# Mutating a nanobody against a tail assembly chaperone

Target, a tail assembly chaperone (possibly a single domain of it): MQPKRRRKTMTNNVFNFEFKSTVKEIAIGGERFFMNFDDDSLMGYMDGFKSYADKIETLKQNAPELSTATEEQLKEMKKSQTEILAGTIDMLLGEGKFKDIYELAGKSSMQIVALIDALMEMVQKELGEQSNGALDRYLNR

Starting nanobody, numbered sequentially along the chain: QLQLVESGGGLVQAGGSMRLSCAASRNIVLLKMGWHRQAPGKQRELVAKIGLFLTDYADSVKGRFTISRDNTKNTVYLQMNSLKVEDTAVYYCAAGPYSSDWKYWGQGTQVTVSS

Structure prediction before any mutation:
Amino acid sequence: MQPKRRRKTMTNNVFNFEFKSTVKEIAIGGERFFMNFDDDSLMGYMDGFKSYADKIETLKQNAPELSTATEEQLKEMKKSQTEILAGTIDMLLGEGKFKDIYELAGKSSMQIVALIDALMEMVQKELGEQSNGALDRYLNR
Amino acid sequence: QLQLVESGGGLVQAGGSMRLSCAASRNIVLLKMGWHRQAPGKQRELVAKIGLFLTDYADSVKGRFTISRDNTKNTVYLQMNSLKVEDTAVYYCAAGPYSSDWKYWGQGTQVTVSS
């Protein structure tokens, strides 16, 4: 028979509760990025998704017909689309991050769109996991 | 509770066009929205969906159908061009959170394409 261990007991009457970080680490293309998942940040992401969705809809409604569009019109439309995507990525992952992520995506706007959809799903999942009904309250706005 | 109401269906000749509308009872911008259809004796199938940035279409309608939304009117549209007899079906508007399956459904609108 042997004692398992000896230790100093200092706080056996202390309730200890530790908070988890609200910063989430995300791997994208083999690189690490961070998102803030505090309450204000999550609501800001949802407002930001709404803003960028409205911008994309406006861009599509104002797009020239493909059969009559000039090369300059098509170039300007792609630039506007890229700026909307960049603003969205920077809002989610931090200012200036789009440049690096676009390179990781092989300069593919469609891969950036897919990433944004995945991040939207993640944000909605997080809001839904909060037992306070946050996702439902926001979606009922 | 989200309610969805379809309109715009009816009878149309093959080769013609028709636009369906789906009016939502509240804001839908952060929901995925979609159109499904069910022909007699067949399973309901997804025709088109629209998320935040992406649209997607069934192979059978690509190039002919266009899904869109007007966020100021809480309305989703399906523009159907070059209609074929095989497009005849009841068309349903559907919605759900991005993180889940289709949760809300309209009652459907009949589209009939005659030769």

All structures and effects described here come from computational prediction, and none has been measured in an experiment.

## 1. L54F

The nanobody's Leu54, in the CDR2 loop, rests against Val113 on a target helix. L54F is a predicted loss for binding. The model cannot place the mutant reliably, so there are no new contacts to inspect. A broad, rigid ring may fit less easily beside Val113 than leucine does. We keep the starting design.

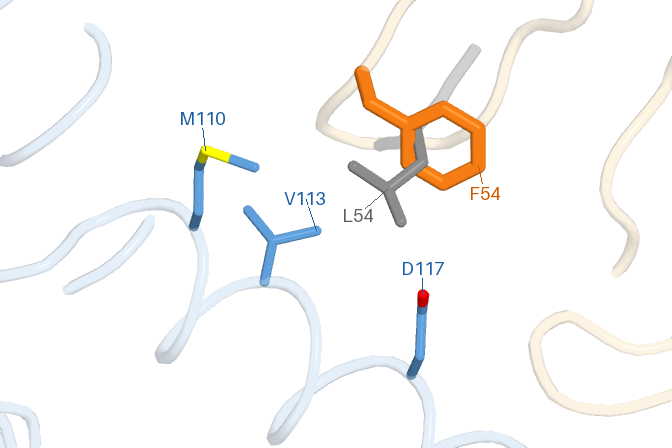
L54F near target Met110, Val113 and Asp117, with the old side chain in gray, the new one in orange and target residues in blue. Throughout, dashed lines are the polar contacts of just the one model drawn; the text goes by what most predictions agree on, which may be fewer bonds.

## 2. V29Y

Val29, in the nanobody's CDR1, lies against target Lys50. With V29Y in place, the target is predicted to be engaged about as well as by the best design so far. Tyr29 still touches Lys50 and adds a hydrogen bond to target Asp54. Elsewhere, binder Asn27 hydrogen-bonds to the backbone of target Arg141, and binder Phe53 reaches target Lys60. New hydrogen bonds may do little more than replace those made with water. Val29 stays.

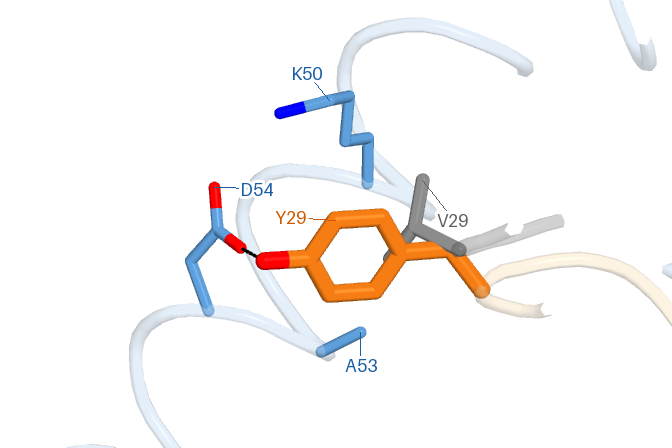
V29Y with target Lys50, Ala53 and Asp54.

## 3. L30N

The CDR1 residue Leu30 nestles among target Met46, Phe49, Lys50, Met120 and Tyr138, while its backbone hydrogen-bonds to target Gln124. Given L30N, the model would expect diminished binding. No dependable arrangement of the complex emerges. Asparagine is close to leucine in size, so the likely trouble is polarity: its amide would give up water to enter largely nonpolar surroundings. We retain Leu30.

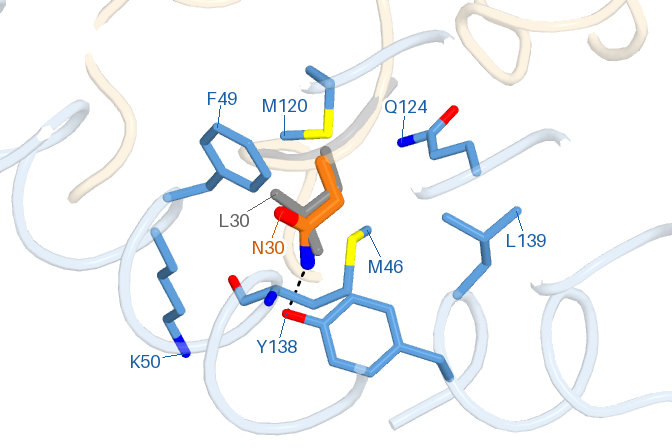
L30N among target Met46, Phe49, Lys50, Met120, Gln124 and Tyr138.

## 4. Y98K

In CDR3, the nanobody's Tyr98 lies along target Asp117, Met120, Glu121 and Gln124, with a hydrogen bond from its backbone to Gln124. Y98K is roughly binding-neutral in the prediction. Lys98 only grazes Glu121, but another binder residue, Lys32, forms a salt bridge with Asp117. That charge pair may offset the lost aromatic packing. The mutation is not carried forward.

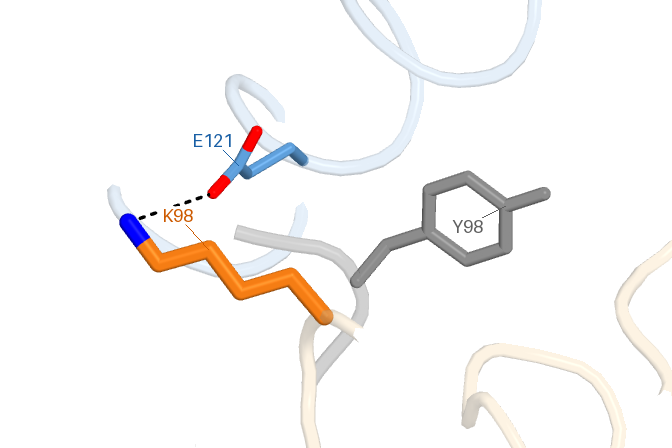
Y98K beside target Glu121, with the old binder superimposed on the new pose.

## 5. L52I

Leu52 in the binder's CDR2 touches target Phe49 and Ala53. With L52I in place, the modelled nanobody engages the target better than the best design so far does. Ile52 keeps Ala53 and meets target Met120 in place of Phe49. In CDR1, Asn27 now leans on target Arg141, while Arg26 loses its hydrogen bond and packing with target Asn140.

Isoleucine matches leucine in size and is similarly hydrophobic, but it branches closer to the backbone. Shape is therefore the likely source of the gain. L52I is carried forward.

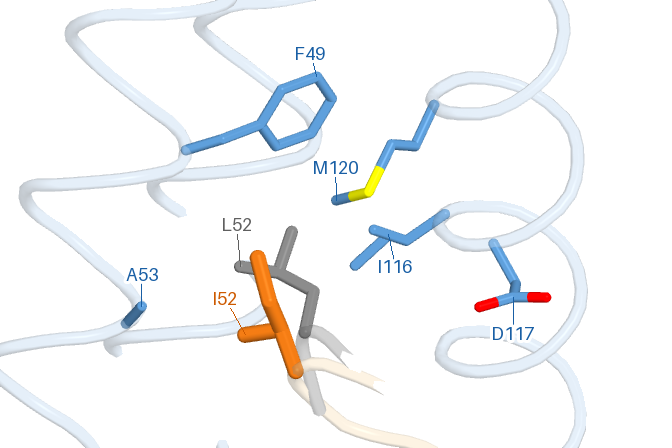
L52I with target Phe49, Ala53, Ile116 and Met120.

## 6. I52F

The binder's new Ile52 sits against target Ala53 and Met120. Given I52F, the model would expect greatly diminished binding. It finds no convincing way to seat this nanobody on the target. Phenylalanine is also hydrophobic, which suggests that the site demands a particular size and shape as well, and that the ring is too bulky. Ile52 remains.

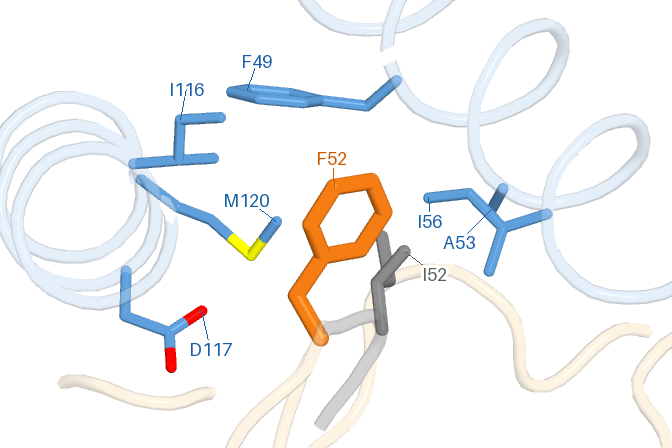
I52F with target Phe49, Ala53, Ile56 and Met120.

## 7. L30S

In the best design so far, binder Leu30 contacts target Phe49 and Lys50, and its backbone still bonds to target Gln124. L30S is a large predicted loss for binding. The placement of the mutant is too uncertain to yield contacts. Serine is both small and polar, so it probably leaves the hydrophobic patch uncovered, in line with the result for asparagine. We discard the mutation.

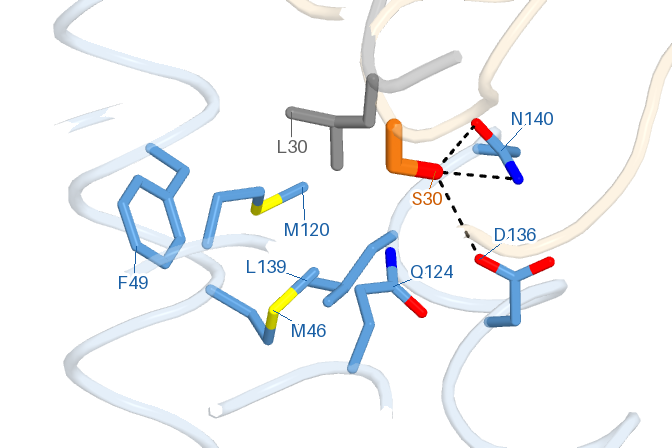
L30S with target Met46, Phe49, Met120, Gln124 and Leu139.

## 8. L30V

This design shortens the same binder leucine, which touches target Phe49 and Lys50, to valine. With L30V in place, predicted engagement of the target about equals that of the best design so far. Val30 contacts target Met46, Phe49 and Lys50 and preserves the backbone bond to Gln124. Binder Arg26 returns to target Asn140, and binder Phe53 gains contact with target Gln81 and a hydrogen bond from its backbone to Lys60. Binder Asn27 stops leaning on target Arg141.

Set beside asparagine and serine, valine suggests that nonpolar character matters more here than exact length. With no clear gain, Leu30 stays.

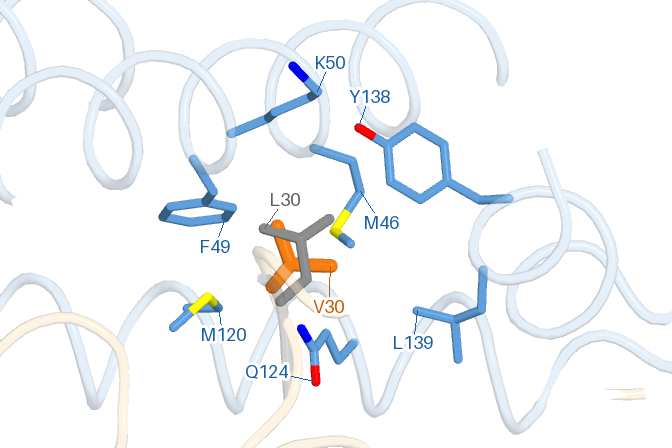
L30V with target Met46, Phe49, Lys50 and Gln124.

## 9. G96S

Gly96, in the nanobody's CDR3, has no persistent contact with the target. Given G96S, the model would expect improved binding. Ser96 makes no lasting contact either, although binder Arg26 now rests on target Asn140 and binder Phe53 on target Gln81.

Contacts at the mutated position do not explain the result. Serine allows fewer backbone conformations than glycine, so it may steady the loop that presents Pro97, Tyr98 and Ser99 to the target. The best design so far becomes L52I+G96S.

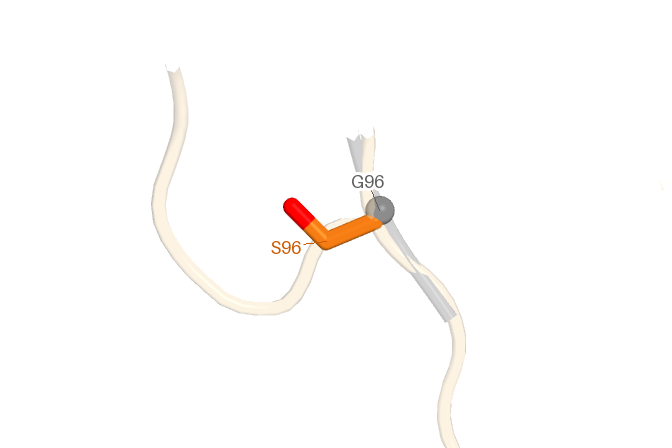
G96S, with no target residue near enough to be drawn.

## 10. N27Y

Asn27 in the binder's CDR1 hydrogen-bonds to the backbone of Arg141, at the target's C-terminal end. N27Y is computed to be a large loss for binding. Tyr27 lies against target Lys50 instead, and the bond to Arg141 is gone. A short amide plausibly has the reach and geometry to hold the end of the target chain, which a long aromatic side chain cannot reproduce. We keep Asn27.

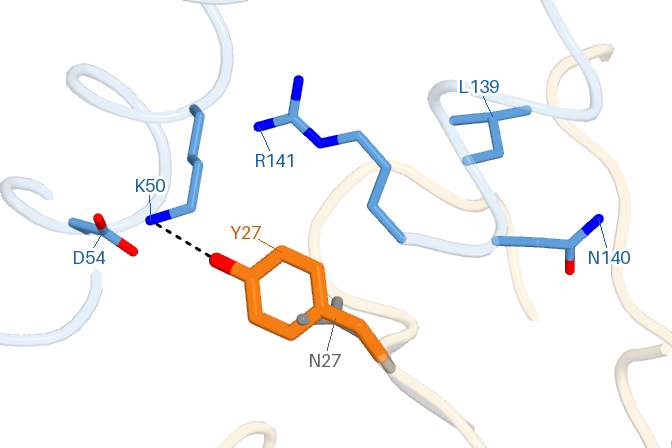
N27Y with target Lys50, Asp54, Asn140 and Arg141.

## 11. I52P

At this stage, binder Ile52 is surrounded by the target's Tyr52, Ala53, Ile56 and Met120. With I52P in place, the target is expected to be engaged less well than by the best design so far. Pro52 retains only Met120. The neighboring binder residue Phe53 leaves target Ile56 and Gln81 for Phe49, Tyr52 and Ala53, and binder Leu30 loses touch with target Leu139.

Proline has less reach and constrains the backbone. Phe53 seems to move into the vacated space at the expense of some of its own contacts. Ile52 is retained.

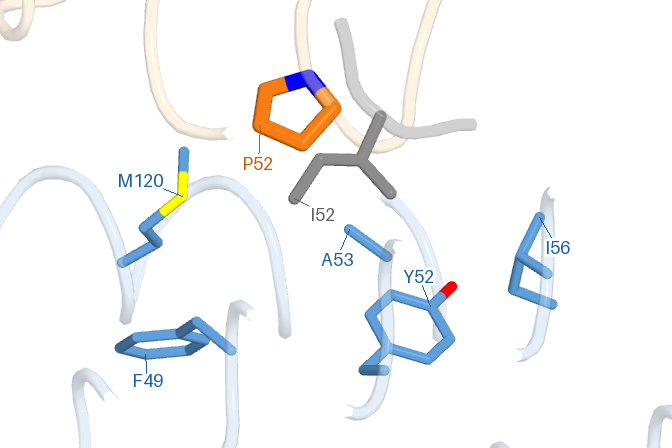
I52P with target Phe49, Tyr52, Ala53, Ile56 and Met120.

## 12. F53T

The ring of Phe53, in the binder's CDR2, touches target Ile56, Gln81, Met110 and Val113. Given F53T, the model would expect essentially unaltered binding. Thr53 keeps Val113 and hydrogen-bonds to target Tyr52. Binder Leu54 picks up target Ala114, while binder Ile52 loses target Ile56. Threonine offers both a methyl group and a hydroxyl, and the new polar bond may make up for the smaller packing surface. We continue with Phe53.

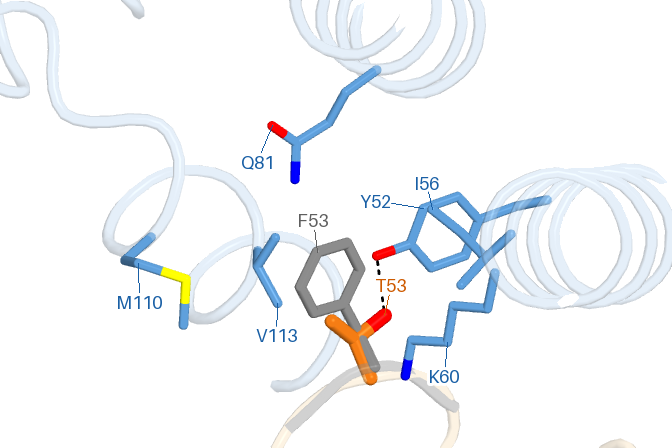
F53T with target Tyr52, Ile56, Gln81, Met110 and Val113.

## 13. I52N

Here an amide replaces the hydrocarbon side chain of binder Ile52, which contacts target Tyr52, Ala53, Ile56 and Met120. I52N is a large loss for predicted binding. Asn52 touches only Ala53. Binder Leu54 gains target Ala114, but binder Asn27 loses its bond to the backbone of target Arg141. The amide probably finds no good partner on this mostly nonpolar surface and covers it poorly. The mutation is dropped.

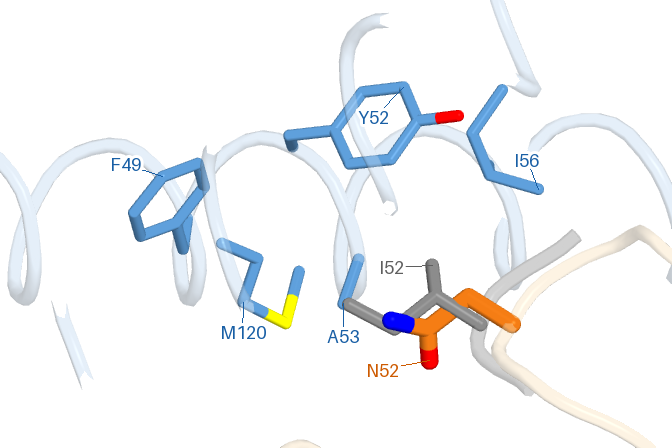
I52N with target Tyr52, Ala53, Ile56 and Met120.

## 14. L54F

Binder Leu54 still rests on target Val113, and phenylalanine is now tried in the L52I+G96S background. With L54F in place, the target is predicted to be engaged far worse than by the best design so far. Again the model settles on no trustworthy complex. A loss in both backgrounds suggests that the ring itself suits this site poorly, and we set the mutation aside.

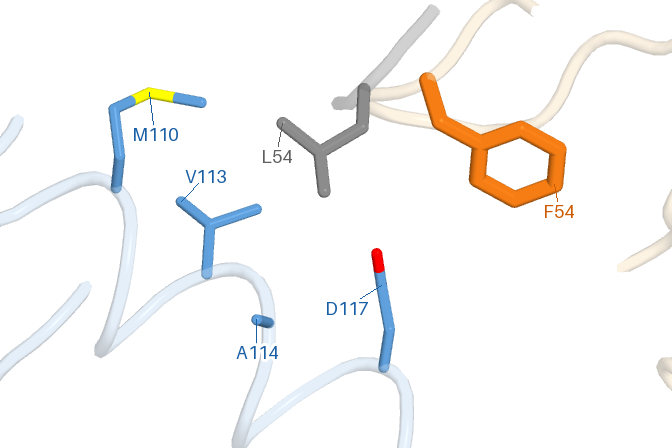
L54F with target Met110, Val113, Ala114 and Asp117.

## 15. L54R

The same binder leucine, in contact with target Val113, now becomes arginine. Given L54R, the model would expect improved binding. Arg54 keeps Val113 and extends to target Met110. In CDR3, the backbone of binder Ser99 gains a hydrogen bond to target Gln124.

Arginine's flexible hydrocarbon stem can probably follow a surface that a rigid ring cannot, while leaving its charged tip in water. Target Asp117 is nearby, but no salt bridge from Arg54 is seen, so we cannot credit charge pairing. L54R is carried forward.

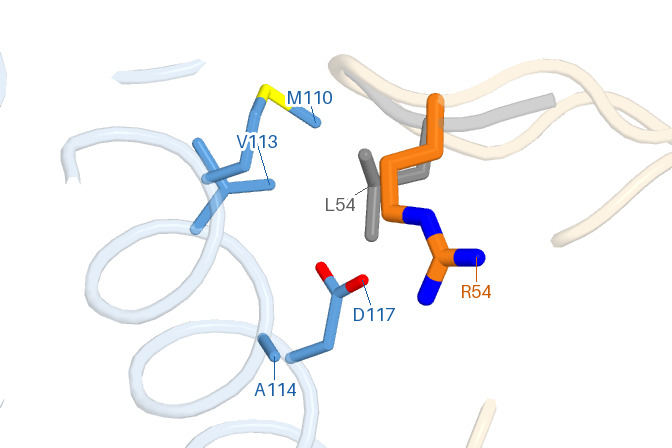
L54R with target Met110, Val113, Ala114 and Asp117.

## The final design and what the predictions favor

The best design overall is L52I+G96S+L54R, which has a confidently modelled interface and is predicted to bind far better than the starting nanobody.

Final sequence: QLQLVESGGGLVQAGGSMRLSCAASRNIVLLKMGWHRQAPGKQRELVAKIGIFRTDYADSVKGRFTISRDNTKNTVYLQMNSLKVEDTAVYYCAASPYSSDWKYWGQGTQVTVSS

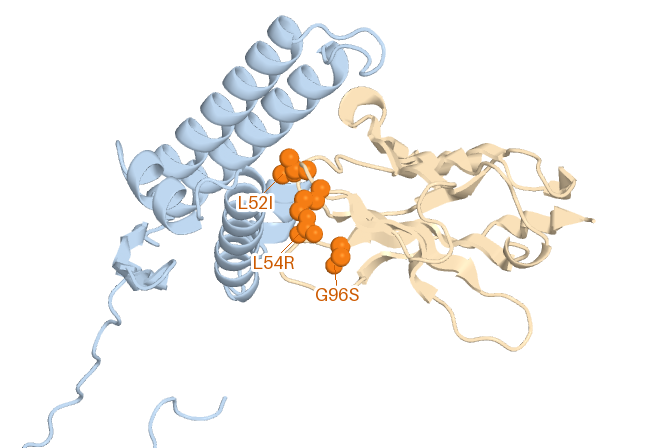
The whole final complex, with the target in pale blue, the binder in pale orange and the side chains of L52I+G96S+L54R as orange spheres.

The predictions favor aliphatic side chains at binder positions 30 and 52, set against the target's helices. Leu30 ends up on target Phe49, Tyr138 and Leu139, and valine serves about as well where it is tried. Position 52 appears more selective, with isoleucine the best of the residues tried against target Tyr52, Ala53, Ile56 and Met120. Position 54 favors arginine's long, flexible chain along target Met110 and Val113.

Polar contacts surround this core. Binder Arg26 and Asn27 hydrogen-bond to target Asn140 and the Arg141 backbone, respectively, while target Gln124 bonds to the backbones of binder Leu30, Tyr98 and Ser99. In the nanobody framework, Asn71 bonds to target Glu57 and Asp70 brings a like charge close to it, though neither position is tested. Serine is preferred to glycine at binder position 96, perhaps for loop stability. Positions 29, 53 and 98 tolerate tyrosine, threonine and lysine, respectively, without clear benefit.

The changes to avoid in the binder, according to the predictions, are small polar residues at 30, asparagine or proline at 52, phenylalanine at 52 or 54, and tyrosine in place of the short amide at 27.